Antibody mutations against a DUF309 protein from Bellilinea caldifistulae

The site on this DUF309 domain-containing protein from Bellilinea caldifistulae posed a problem of mixed chemistry. Its helices and loops set acidic and basic side chains among aromatic rings and exposed backbone, so an antibody Fv had to cover nonpolar surface while finding partners for the polar groups it buried. All structures and outcomes here came from computational prediction, and none was measured at the bench.

Target sequence: MEQSRYGKLHPQAGIGIELFNKGEYFEAHEALELAWREEPGPVREFYRGILQIGVAYHHILNGNYRGAVKMFNRAKKWLAAYPAFYRGVNLAQLKDDALQAEKRLIELGMENIHQFERDLLKPILLEGTPE

Starting Fv: VH: QVQLVESGGGLVQPGGSLRLSCAASGLPIRFYQMNWVRQAPGKGLEWVSVINVGGQTYYADSVKGRFTISRHNSKNTLYLEMNSLRPEDTAVYYCARLSKGIYKGFGVWGQGTTVTVSS VL: DIQLTQSPSSLSASVGDRVTITCQASQDVRKYLNWYQQKPGKAPKLLIYDANKLETGVPSRFSASGSGTDFTFTISSLQPEDIATYYCQHDYRKSGSRYTFGGGTKVEIK

Modelled complex:
């Protein structure tokens, strides 16, 4: 449990999170998908959950309402299995930010998706590895 | 490499029609909203139309009802069907995509194709 | 629609001069304003996004500021290669037009 909080990420997942934090969500998903494909252990679906949030954010920016809603729903299923802090990621904050983005998306609906406030697409927060 | 290449421009009489194409390579356009922007000779840039990934379309007031934006995802090609053309539609027409990132403007442009509407 | 008014429409300056261009929006566009450079016969090039952020590879002599309705673009030391027309553009979605460009500012060397 506490060991999983400070365990390492696949190098491509690290790159993916950096890209996510620049708002380059399509590229972030490519890096995280590579990490997911190469991961045999328990962190595998953590990468999948994160990449699906990234894909949801990409869809919001590109006006794909149904794709965004679908990806938020899938991401929730995968990320439910992981603790609030996992592999140096503040997952609790990421899940809350995604939930607020999803709530706003649903409030706007398909016809008004272009009015989505881009400031609601928050970066992933990282904590340092303890010494 | 991402590239956008417009085609289909030419000389047309007022009231005529043209269909512009924008062939994309290095990116699958089905994942991105796609735009047309035009520039009349010696004039500034004017946004014309967008098609989003969900299929919704929006138009500048100057072209509403006369122009139709569309795309063919398997051909990776964006289109602009222009009807009831007027001399003021004379312009270079660019297709454009937003840059990567949340707050980015149009970072990817084609070379443009010229439409001349003249008697 | 949200209208963008650029000033001046043209200017001439010497190499090394500080050049300032303004863009005024008819309604609040928050920070959703971009700046482009266009050289003759070429497609526009994005320089500044989100009011004040430089696109990758853009020289640091270019800068911009503002929010709401009043925006400023600055070239701190004009270079010969900066001869171009500069455009502001918003992508704030309160109007029927989703993307509106300013009228442009032509920059020339004396």

Residues were numbered sequentially along each chain, without an antibody numbering scheme. Each design was made from, and compared with, the best one so far, called the working design.

The first design combined heavy-chain Y32M and K100H, and it ranked far worse. Heavy-chain Tyr32 had rested against target His58, while Lys100 in CDR-H3 had lain along target Glu24 and Glu27, forming a salt bridge with the latter. Methionine gave up the aromatic ring, and histidine was shorter than lysine and mostly uncharged. Either loss could have mattered, but the complex was too uncertain to reveal new contacts.

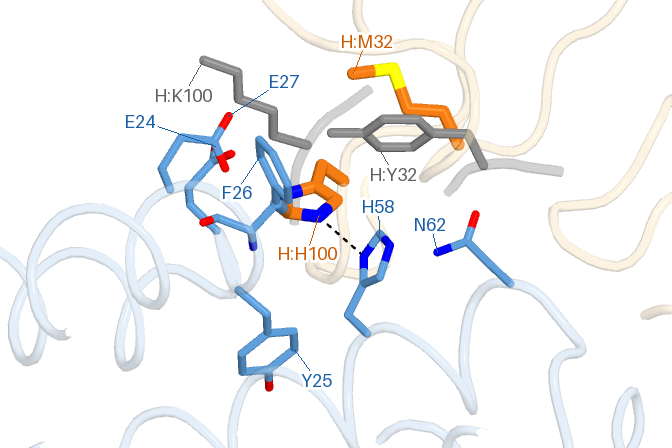
Heavy-chain K100H and Y32M are shown near target Glu24, Phe26, Glu27 and His58, with old side chains in gray, new ones in orange and target residues in blue. These views use one predicted model apiece and draw its polar contacts as dashes; the description keeps to bonds found in a majority of the models.

Heavy-chain F31L with G101R was predicted to impair binding severely, leaving the Fv with no reliable placement. In CDR-H1, Phe31 had met the ring of target Phe26 and hydrogen-bonded through its backbone to His58. Heavy-chain Gly101 had made a backbone-to-backbone hydrogen bond with target Gly23. Leucine may have matched the ring less well, or arginine may have crowded the close approach of the backbones.

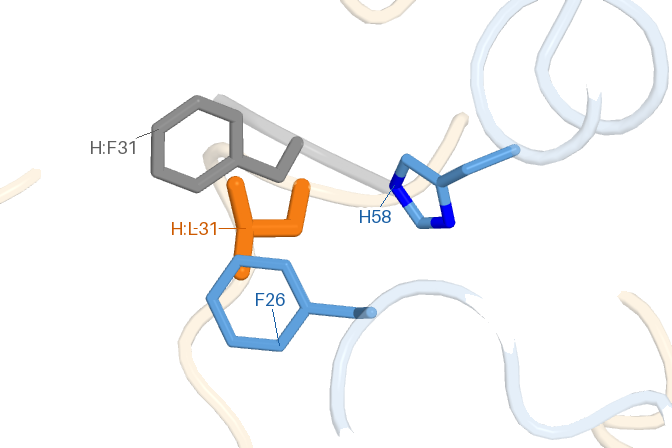
Heavy-chain F31L is shown beside target Phe26 and His58.

With light-chain R30Y and R93V, the modelled interaction got much weaker. Light-chain Arg30 had only grazed target Glu117. Arg93, in CDR-L3, had leaned on target His114 and hydrogen-bonded to its backbone, though it also lay near the like charge of Arg118. A short, branched valine may have covered His114 poorly, but no dependable structure emerged and the two effects could not be separated.

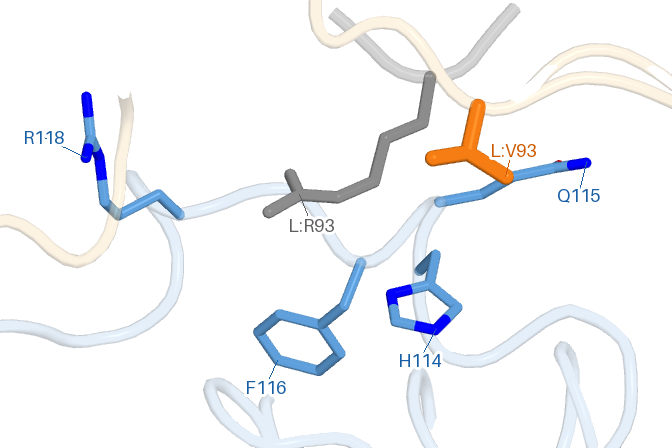
Light-chain R93V is shown with target His114, Gln115, Phe116 and Arg118.

Pairing heavy-chain G101D with light-chain R98Q was predicted to be strongly deleterious. The first mutation put a carboxylate where the binder's backbone had met target Gly23, and the second shortened and neutralized a side chain that had rested on target His114. Both sides of the site were disturbed at once, and the binding mode became uncertain.

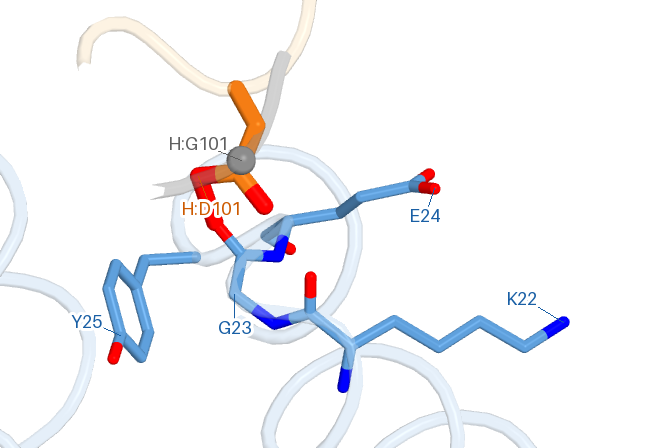
Heavy-chain G101D is shown beside target Lys22, Gly23, Glu24 and Tyr25.

Heavy-chain Q33Y together with light-chain R93Y ranked far worse. Heavy-chain Gln33 had hydrogen-bonded to the backbone of target Leu61 and, through its own backbone, to Asn62, while light-chain Arg93 had engaged target His114. A rigid ring may have fitted badly in place of the flexible glutamine. Without a trustworthy complex, however, neither tyrosine could be blamed individually.

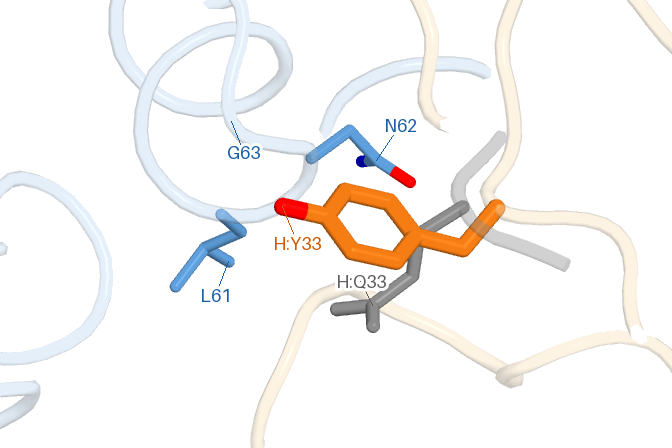
Heavy-chain Q33Y is shown against target Leu61, Asn62 and Gly63.

On its own, heavy-chain G101D was predicted to be very harmful, again leaving the Fv's position unresolved. This mutation was therefore enough to account for the earlier result with light-chain R98Q. Aspartate and arginine at this position had both appeared in much poorer designs despite their opposite charges, which suggested a lack of room beside target Gly23 or a need for glycine's backbone flexibility. Repulsion from target Glu24 may have added to the cost of aspartate.

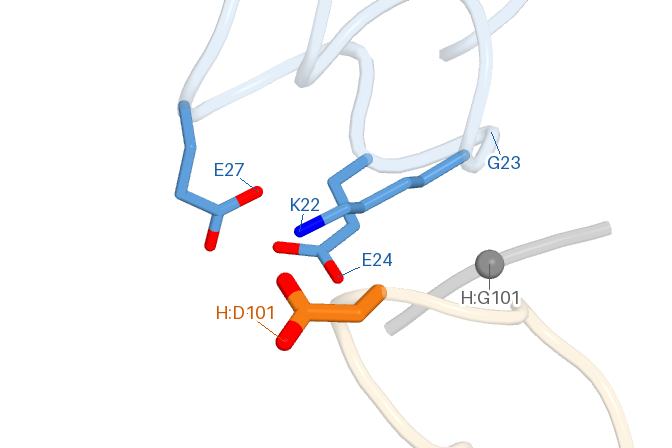
Heavy-chain G101D, laid onto the earlier design's pose, is shown with target Lys22, Gly23, Glu24 and Glu27.

The modelled interaction weakened sharply with heavy-chain F31V and K100A. Valine offered less surface to target Phe26 than phenylalanine had, and alanine could not match the lysine's reach toward target Glu24 and Glu27. No credible arrangement remained to show which loss mattered more.

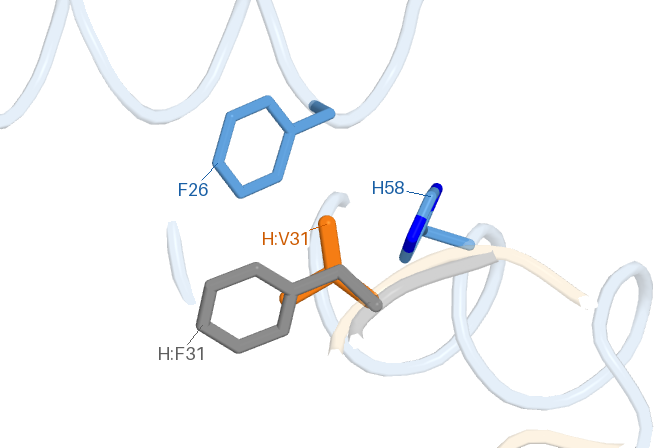
Heavy-chain F31V is shown next to target Phe26 and His58.

Heavy-chain K100G plus light-chain R98P was predicted to impair binding greatly, and the Fv found no well-defined position. Glycine removed the side chain that had lain against the target glutamates, while proline replaced a contact with target His114 and would have constrained CDR-L3. Every replacement of heavy-chain Lys100 had accompanied a large decline, though always alongside another mutation. The starting Fv remained the working design.

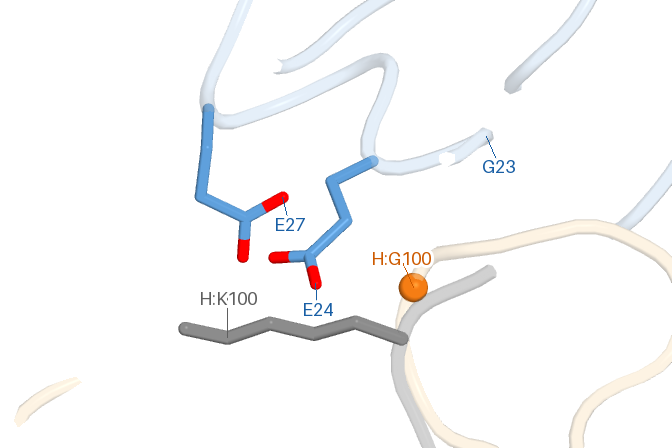
Heavy-chain K100G is shown near target Gly23, Glu24 and Glu27.

The single heavy-chain mutation Y103R ranked better and became the working design. Tyr103 had hydrogen-bonded to target Asp119, whereas the arginine formed a salt bridge with Glu24 in another part of the site. A long cation plausibly suited that acidic patch, although its neighbours also shifted. The backbone bond to target Gly23 passed from heavy-chain Gly101 to Ile102, which left target Tyr25, and heavy-chain Lys100 lost its salt bridge to Glu27. Target Arg118 gained a salt bridge with light-chain Asp50 but also came near the positive charge of heavy-chain Lys104. The gain probably reflected this whole rearrangement.

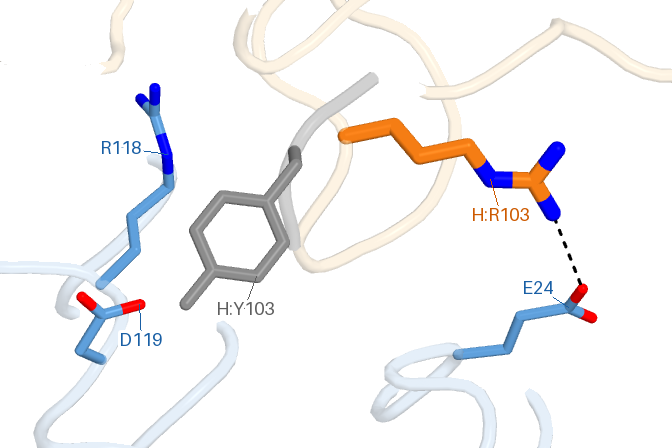
Heavy-chain Y103R is shown with target Glu24, Arg118 and Asp119.

Light-chain G96D was predicted to be neutral and was not carried forward. The backbone of Gly96 had hydrogen-bonded to target His114, while the aspartate made no lasting contact with the target. That bond from CDR-L3 therefore seemed dispensable.

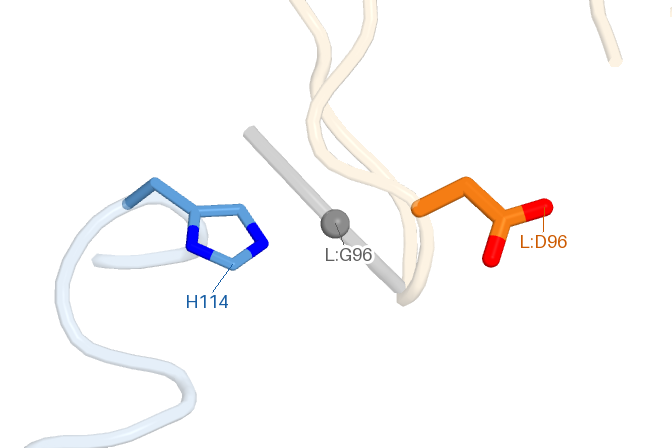
Light-chain G96D is shown near target His114.

Heavy-chain I102W ranked far worse. Ile102 had fitted against target Gly23, Arg118 and Leu121 while hydrogen-bonding to the Gly23 backbone. Tryptophan lay against Lys22, Gly23 and Tyr25 instead, giving up Arg118 and Leu121, which suggested that its ring was too large for the original space. Heavy-chain Gly101 took back the bond to Gly23, and Lys100 formed salt bridges with target Glu24 and Glu27, but these gains did not compensate.

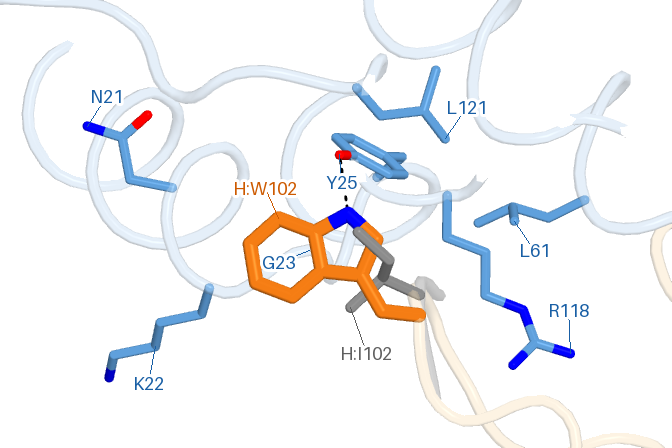
Heavy-chain I102W is shown among target Lys22, Gly23, Tyr25, Leu61, Arg118 and Leu121.

Heavy-chain Q33M with K104R was predicted to be beneficial, and both entered the working design. By then Gln33 had retained only its backbone bond to target Asn62. Methionine kept that bond and added side-chain contact with Asn62, so a flexible nonpolar residue seemed to suit the space. Heavy-chain Arg104, like the lysine, hydrogen-bonded to the backbone of target Leu61 and lay against Leu61 and Arg118, still close to a like charge. Around target His114, heavy-chain Tyr58 gained a hydrogen bond, light-chain Arg98 regained contact, and light-chain Arg93 traded a bond from its own backbone for one to the histidine's backbone. Light-chain Lys94 lost a backbone bond to target Gln115. Neither mutation could be credited alone.

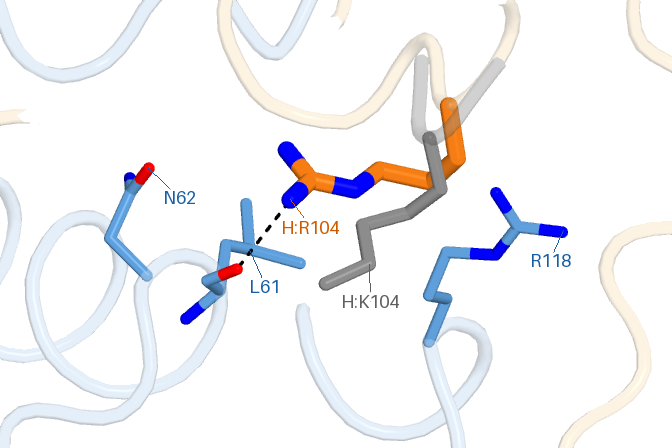
Heavy-chain K104R is shown with target Leu61, Asn62 and Arg118.

Combining heavy-chain Y32I with light-chain D91G was predicted to be highly deleterious. Isoleucine replaced the ring that had rested on target His58, and glycine removed the carboxylate that had formed a salt bridge with target Arg118. Losing that counter-charge may have been costly with heavy-chain Arg104 so close by, but the resulting complex was too uncertain to test the idea.

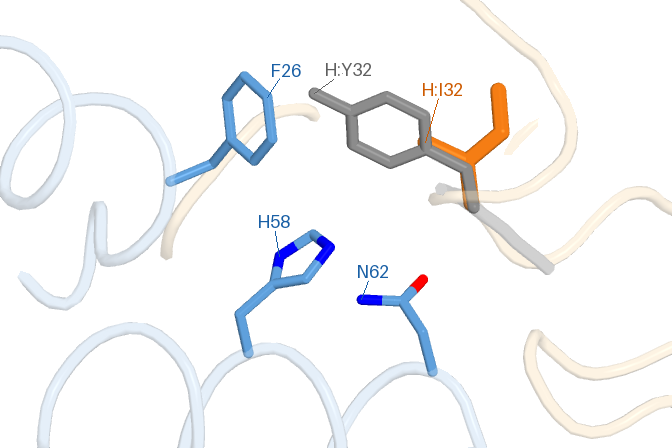
Heavy-chain Y32I, laid onto the earlier design's pose, is shown beside target Phe26, His58 and Asn62.

With light-chain R93Y and R98F, the modelled interaction got stronger, and the pair was kept. Both arginines had touched target His114. Tyr93 gave up the hydrogen bond to its backbone but covered His114 and Gln115, while Phe98 stayed against the histidine. Heavy-chain Met33 also reached His114, heavy-chain Asn52 replaced Tyr58 as its hydrogen-bond partner, and Ile102 gained contact with target Leu61. The rings may have enclosed the histidine better while reducing positive charge near Arg118. R93Y had appeared in a much poorer design with heavy-chain Q33Y, so its effect there probably depended on that partner or on the earlier background.

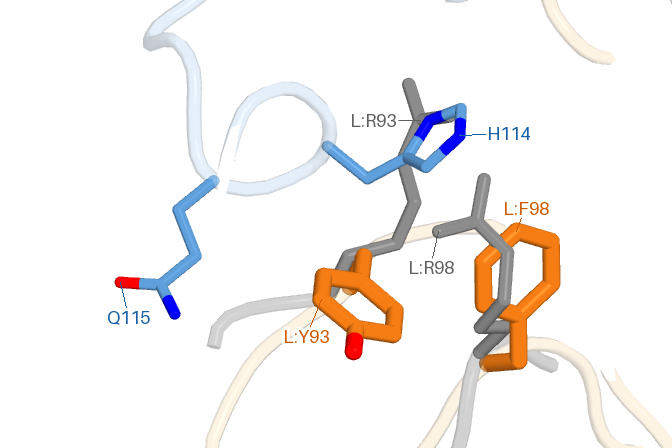
Light-chain R93Y and R98F are shown with target His114 and Gln115.

This design was the best overall. It carried heavy-chain Q33M, Y103R and K104R with light-chain R93Y and R98F, ranked far better than the start, and had a confidently predicted interface.

Final Fv: VH: QVQLVESGGGLVQPGGSLRLSCAASGLPIRFYMMNWVRQAPGKGLEWVSVINVGGQTYYADSVKGRFTISRHNSKNTLYLEMNSLRPEDTAVYYCARLSKGIRRGFGVWGQGTTVTVSS VL: DIQLTQSPSSLSASVGDRVTITCQASQDVRKYLNWYQQKPGKAPKLLIYDANKLETGVPSRFSASGSGTDFTFTISSLQPEDIATYYCQHDYYKSGSFYTFGGGTKVEIK

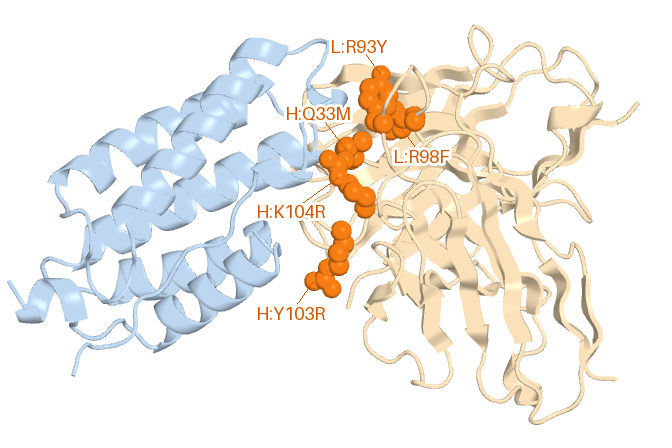
The whole final complex is shown with the target in pale blue, the binder in pale orange and the side chains that differ from the start as orange spheres.

Overall, the predictions favored a binder that offered arginine at heavy-chain 103 to target Glu24, fitted isoleucine at heavy-chain 102 among Gly23, Leu61, Arg118 and Leu121, and kept glycine at heavy-chain 101. As pairs, they favored methionine and arginine at heavy-chain 33 and 104 near target Asn62 and Leu61, and aromatic rings at light-chain 93 and 98 around His114. The best design also preserved backbone bonds from heavy-chain Val53 and Gly54 to target Asn62 and Gly63, which were never tested by mutation.

Less certainly, because they were changed only in pairs, the predictions favored keeping heavy-chain Phe31 and Tyr32 against target Phe26 and His58, heavy-chain Lys100 beside the glutamates, and light-chain Asp91 opposite Arg118. The clearest changes to avoid were aspartate at heavy-chain 101 and the bulk of tryptophan at 102.